The binder covers a face of the target where a helix, a connecting loop and the edge of a β-sheet lie side by side. The target is a heavy-metal-associated domain-containing protein from Bacteroidota, possibly represented here by a single domain, and the binder is a 122-residue nanobody. All structures and binding outcomes below are computational predictions, with no measurements behind them.

Target sequence: MAKKTFQISGLHCQHCVSKVKNAIQQFEGVNKVLISNENDMVTVEAENIPDIAVLNDLLEDLGSYKLSESS

Starting nanobody: QVQLQESGGGLVQAGGSLRLSCAASGSTDSIDIMGWYRQAPGKEREFVATINSFGNPRYADSVKGRFTISRDNAKNTVYLQMNSLKPEDTAVYYCAVELLLYGTFSDEPDYWGQGTQVTVSS

Predicted starting complex, target first:
Amino acid sequence: MAKKTFQISGLHCQHCVSKVKNAIQQFEGVNKVLISNENDMVTVEAENIPDIAVLNDLLEDLGSYKLSESS
Amino acid sequence: QVQLQESGGGLVQAGGSLRLSCAASGSTDSIDIMGWYRQAPGKEREFVATINSFGNPRYADSVKGRFTISRDNAKNTVYLQMNSLKPEDTAVYYCAVELLLYGTFSDEPDYWGQGTQVTVSS
């Protein structure tokens, strides 16, 4: 089981948090998604972490949400 | 509030099987992750398995291939099928849940059951 943390923009409310969390958790092999208290980091726990491009394609359909790599 | 009721524990010989069930009641609409943890005498509680609301499971390495977690969202119930049991699996098994919104950043369960004893004799 792997963990990877991304920066995220566009999370402005609790409804937005649940939408993003549910959307990513639907991916096969994704077990858990954690979102930081400041709504600026997303941690994905999965057998295989989906590519950031794949995740951003999904999030684009939901709204103005964007993941970026943590440096 | 969520209440958790475990069942299915008991005494079984090594190599045997048991199936644990855990029914959630109360404010169940917010449940995200359901899972199982265990605690052997004199040891720390350890992760066994979790399953998210979309059916994606996670297992501890020590049980992978022997245990299978599943859930029935309509019944708010999670199951743990335990096959090829070993004496090392002897523990109190706890059902646990994580809420979708509450504990968003937390990696810890929000609610715990009272536990069910599983004893595997050699």

Residues are numbered sequentially along each chain, without an antibody numbering scheme. In the starting model, the binder's D32 in CDR1 and L100 and L101 in CDR3 meet the target's helix. CDR2 spans the end of that helix and the loop after it, while other CDR3 residues reach the target's strands around K3, K32 and I35. Every substitution is in the binder, and each design is made from and compared with the baseline, the best sequence so far.

D32N + F54D is predicted to weaken binding. In the baseline, D32 forms a salt bridge with the target's K21 and a hydrogen bond with its Q25, while F54 in CDR2 rests against target residues N22, Q25 and Q26. The pair removes a charge at one site and replaces a broad ring with a small acid at the other. The variant cannot be placed reliably on the target, so its contacts are unknown, and either change could be responsible.

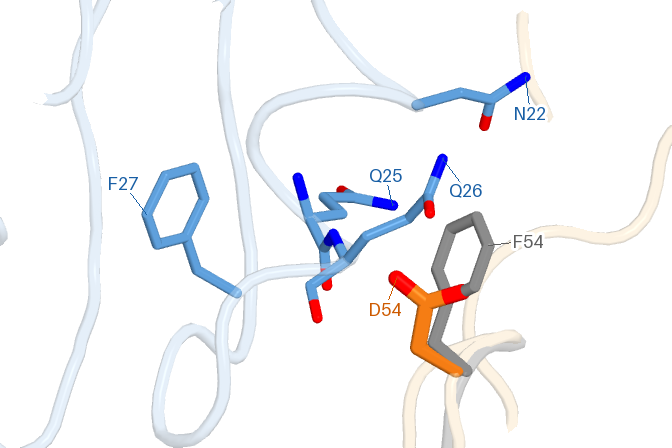
F54D, with the variant laid onto the earlier pose, showing the old side chain in gray, the new one in orange and target residues N22, Q25, Q26 and F27 in blue. These views use one predicted model apiece and draw its polar contacts as dashes; the text follows the consensus of the predictions, so the two can differ.

With F54Y + L100A, predicted affinity is lower. Tyrosine keeps the ring at 54 and adds a hydroxyl, while alanine removes most of a side chain that lies against the target's S18 and K21. The backbone hydrogen bond from L100 to K21 needs no particular side chain, but the leucine may help position it. Lost coverage of the helix is a plausible cost, though the pose is uncertain and the two effects cannot be separated.

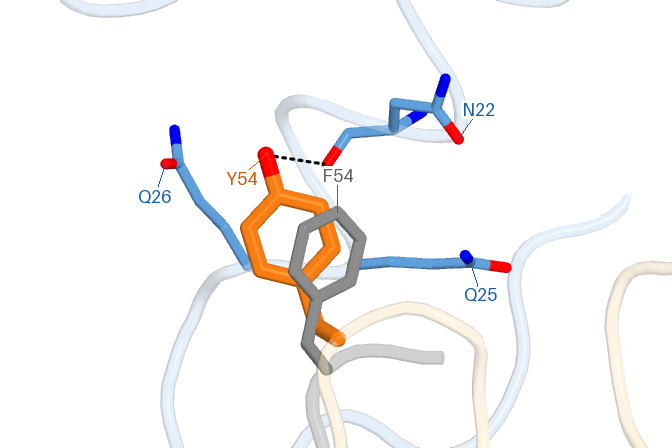
F54Y beside target residues N22, Q25 and Q26.

D32G + N52M ranks lower. N52 in CDR2 hydrogen-bonds to the target's backbone at Q25, V30 and N31, a job that suits an amide and that methionine cannot take over. Glycine also gives up the side-chain bonds from position 32 to the target's K21 and Q25. Either loss could matter, and no dependable pose shows what replaces them.

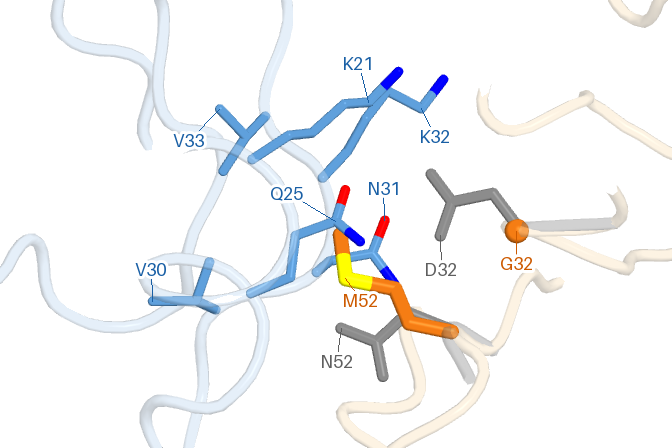
N52M and D32G, with the variant laid onto the earlier pose, among target residues K21, Q25, V30, N31, K32 and V33.

S30D + F105D leaves predicted affinity about the same. S30 in CDR1 has no consistent contact with the target. F105 in CDR3 lies against the target's I35 and S36 and makes a backbone-to-backbone hydrogen bond with I35. Trading that ring for an acid is a big chemical change, so the result hints at tolerance, but the variant's placement is too uncertain to explain it. The baseline stays.

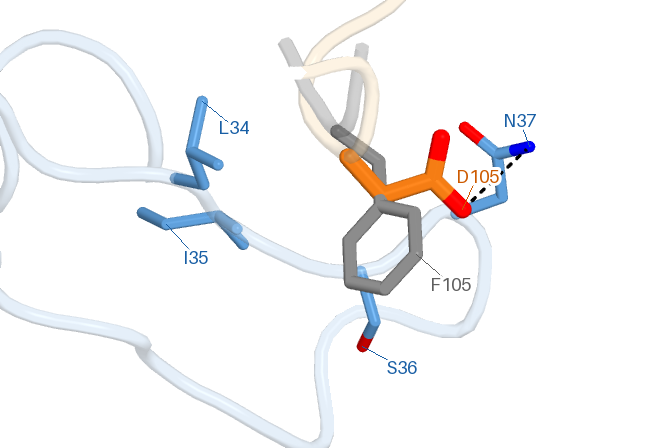
F105D near target residues L34, I35, S36 and N37.

F105L also ranks about level with the baseline. The leucine settles against the target's L34, in place of the phenylalanine's contacts with I35 and S36 and its backbone bond. One hydrophobic contact appears to substitute for another, suggesting that this position can meet the strand in more than one way. The substitution is not kept.

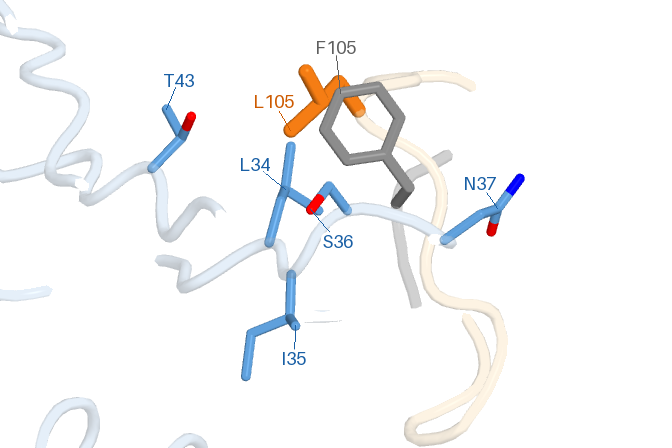
F105L with target residues L34, I35, S36, N37 and T43.

For T104N, predicted binding is essentially unchanged. T104 in CDR3 touches the target's I35 and shares a backbone hydrogen bond with it, whereas the asparagine only grazes I35, S36 and N37. The threonine's contacts seem dispensable in this setting, but replacing it brings no gain, and the starting sequence remains the baseline.

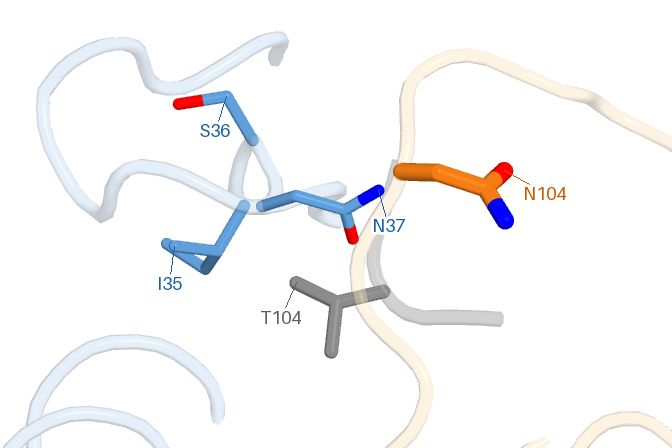
T104N, with the old binder laid onto the new pose, beside target residues I35, S36 and N37.

N56E is predicted to impair binding. N56 in CDR2 hydrogen-bonds to the target's backbone at Q25, F27 and V30, rests against V30, and uses its own backbone to bond with N31. Asparagine can both donate and accept hydrogen bonds. Glutamate is longer and, when charged, can only accept them, so it probably fits this turn poorly. That is an inference from the baseline, since the variant has no trustworthy pose.

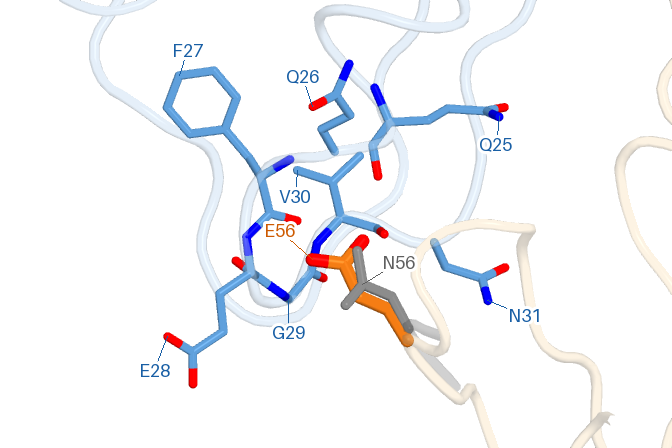
N56E, with the variant laid onto the earlier pose, against the target segment from Q25 to N31.

With T50N, predicted affinity rises sharply. Threonine and asparagine at this CDR2 position both hydrogen-bond to the target's N31, and elsewhere the binder's T104 gains a contact with the target's V17. The amide reaches farther than the hydroxyl and may make the bond with better geometry, letting the binder seat more comfortably. The contacts alone do not account for so large a gain. T50N is carried forward as the new baseline.

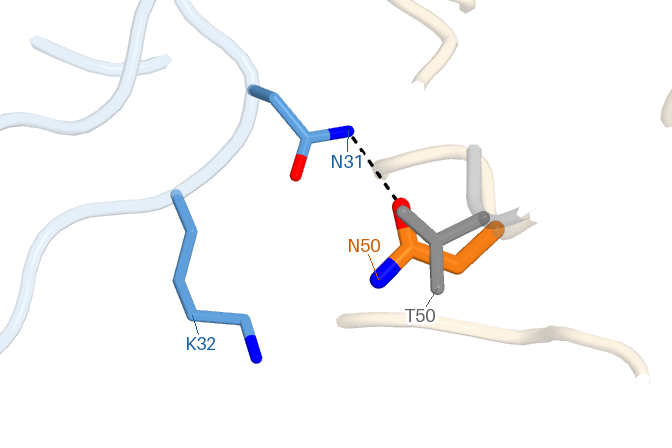
T50N next to target residues N31 and K32.

I51E + D107Y ranks far lower. Position 51 in CDR2 only brushes the target's N31, before and after. D107 in CDR3 forms salt bridges with the target's K3 and K32 and touches L34, although it sits near the like-charged E45. Tyrosine hydrogen-bonds to K3 and E45 and lies against both of them and L34, but the salt bridges are gone, and the binder's T104 loses its contacts with the target's V17 and I35. The new contacts may be a poor exchange for charge pairing. Position 51 usually points into a nanobody's core, so glutamate there could also do harm.

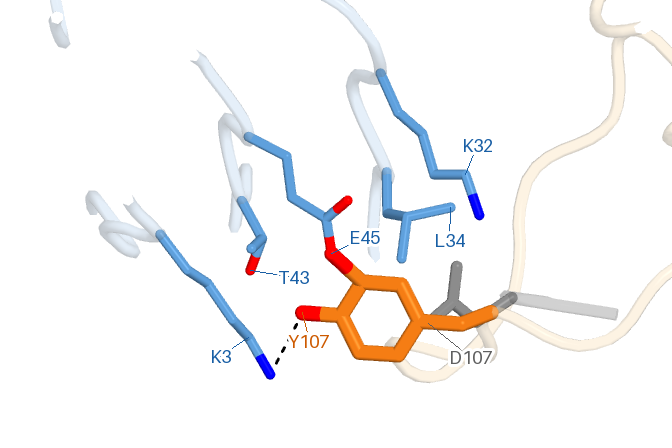
D107Y among target residues K3, K32, L34, T43 and E45.

T104N, now on the T50N baseline, makes no appreciable difference to predicted affinity. The asparagine keeps the backbone bond to the target's I35 but loses the contact with V17. The binder's L100 also leaves the target's N22, and F105 loses its own backbone bond to I35. These contacts disappear at no evident cost, which argues against the V17 contact as the source of the T50N gain. The substitution is set aside.

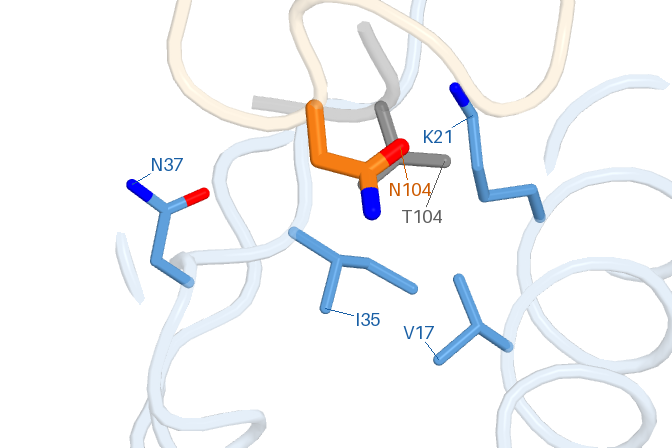
T104N with target residues V17, K21, I35 and N37.

Predicted affinity falls steeply with N56W. A bulky indole replaces the small amide that bonds to the target's backbone at Q25, F27 and V30, and the model no longer settles on a reliable complex. Glutamate and tryptophan differ greatly, but both are larger than asparagine and neither copies its hydrogen-bonding pattern. This suggests that the site needs a close polar fit.

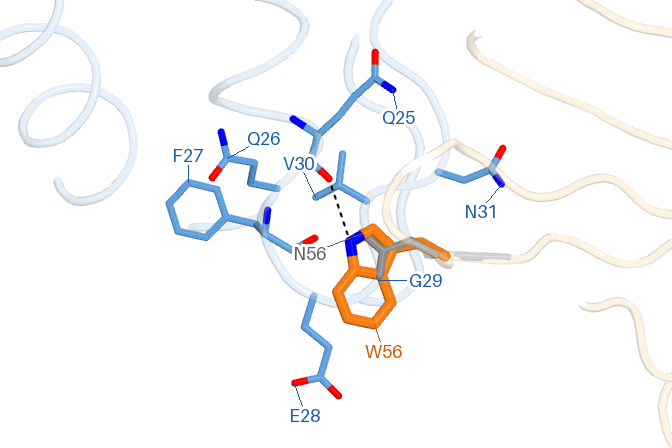
N56W beside the target segment from Q25 to N31.

R58K + D107I is predicted to weaken binding greatly. At 58 in CDR2, lysine preserves arginine's contacts with the target's M1 and N31 and its salt bridge with E45. At 107, isoleucine has no lasting contact, giving up the target's K3, K32 and L34. The binder's D32, L100 and T104 also lose contacts with the target's K21, N22 and V17, respectively. The visible changes point toward position 107, although a contribution from R58K cannot be excluded.

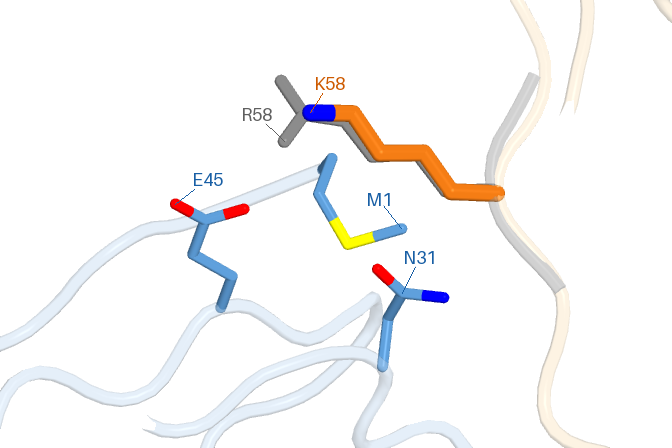
R58K with target residues M1, N31 and E45.

D32N + F105W ranks higher. N32 keeps the hydrogen bond to the target's Q25 but loses the salt bridge with K21. F105 in this baseline touches the target's S36 and N37 and bonds to the backbone of I35. Tryptophan drops that bond and instead spreads over L34, I35 and S36, while the binder's T104 loses contact with the target's V17. A broader ring on a partly hydrophobic strand is a plausible benefit, but neither substitution is tested alone. Both enter the baseline, showing that the K21 salt bridge is not essential in this combination.

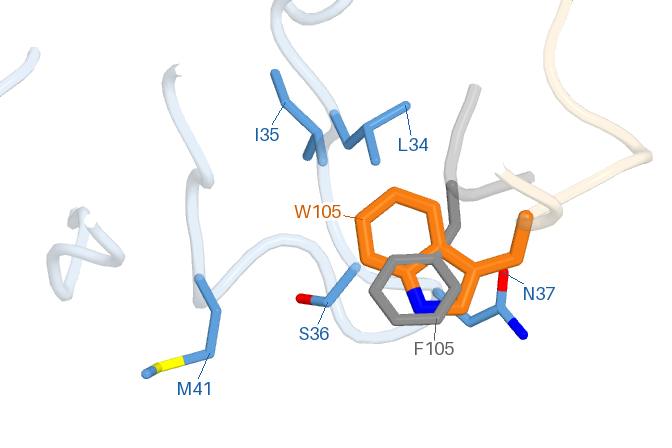
F105W with target residues L34, I35, S36, N37 and M41.

S30D + Y102S is predicted to bind about as well as the baseline. Neither position 30 in CDR1 nor position 102 in CDR3 holds a persistent contact with the target, before or after. That fits the indifference to an added charge and a lost ring, and neither change is retained.

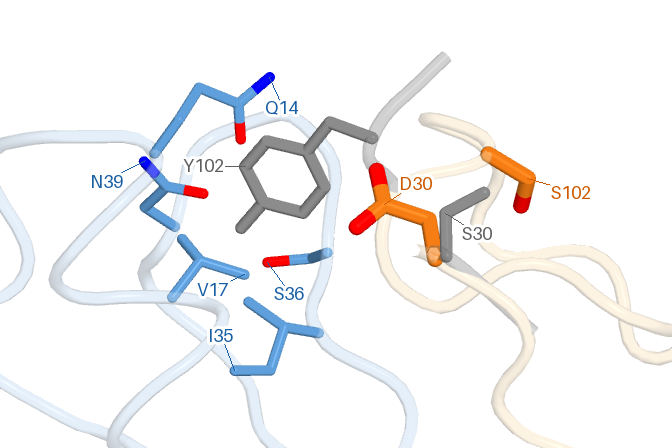
Y102S and S30D, shown with target residues Q14, V17, I35, S36 and N39.

With F54H + N56H, predicted affinity is much lower. Histidine offers a smaller, more polar ring where F54 covers the target's N22, Q25 and Q26, and a bulkier, more rigid group where N56 bonds to the target's backbone. The variant's pose is unresolved. The result agrees with the other replacements of N56, but the change at 54 may share the cost.

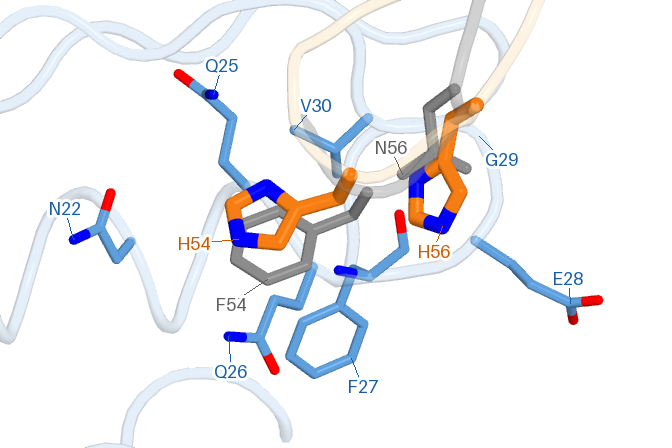
N56H and F54H near target residues N22, Q25, Q26, F27, E28, G29 and V30.

D107L is predicted to impair binding. Leucine merely skims the target's L34 and cannot form the salt bridges with K3 and K32, and the binder's I33 loses its contact with the target's K32. Here the change at 107 stands alone. Together with the tyrosine and isoleucine designs, it suggests that pairing with the target's lysines is worth more than escaping repulsion from its E45.

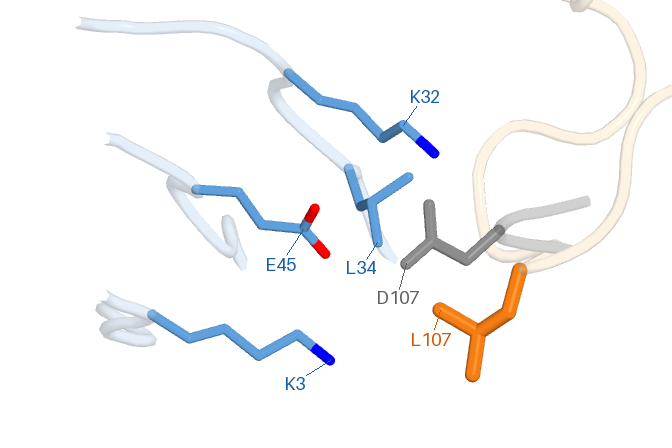
D107L among target residues K3, K32, L34 and E45.

T104N + S106A is predicted to strengthen binding. In this baseline T104 has no regular target contact, and the asparagine only brushes the target's L34 and I35. At 106, also in CDR3, alanine loses serine's faint contact with L34. The gains appear nearby, where the binder's Y102 makes a backbone hydrogen bond to the target's K21 and G103 pairs its backbone with that of I35. The substitutions may therefore act by reshaping the loop. T104N alone is neutral on earlier baselines, but that does not isolate S106A here, so the credit goes to the pair and both are kept.

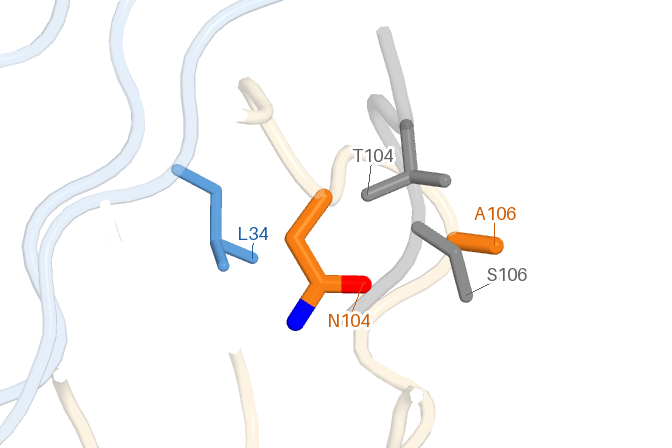
T104N and S106A, with the old binder laid onto the new pose, near the target's L34.

The best design overall thus carries D32N + T50N + T104N + F105W + S106A. It ranks far above the starting nanobody, and its interface is modelled with confidence.

Final nanobody: QVQLQESGGGLVQAGGSLRLSCAASGSTDSINIMGWYRQAPGKEREFVANINSFGNPRYADSVKGRFTISRDNAKNTVYLQMNSLKPEDTAVYYCAVELLLYGNWADEPDYWGQGTQVTVSS

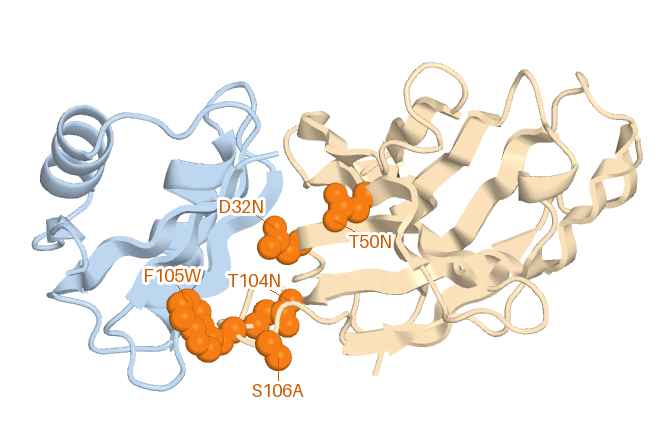
The whole final complex, with the target in pale blue, the binder in pale orange and the side chains that differ from the start as orange spheres.

Against this target, the predictions favor compact amides in CDR2, with the binder's N50 bonding to the target's N31, and N52 and N56 bonding to the backbone at the end of the helix and in the following loop. N50 gives the clearest single gain, while larger or acidic replacements for N56 are best avoided. Along the helix, the favored design keeps F54 and L100 for nonpolar coverage and N32 for a hydrogen bond to the target's Q25. Designs that replace N52, F54 or L100 all rank lower, though each includes a second substitution.

On the sheet, the predictions favor complementary charges, with the binder's E98 and D107 facing the target's K32 and the binder's R58 facing the target's E45. Hydrophobic or aromatic replacements for D107 are the ones to avoid. Position 105 is more permissive, and the best design puts tryptophan there, across the target's L34, I35, S36, M41 and T43. The side chains at binder positions 30, 102 and 104 show some freedom, and the favored CDR3, with N104 and A106, brings its backbone within hydrogen-bonding reach of the target's K21 and I35.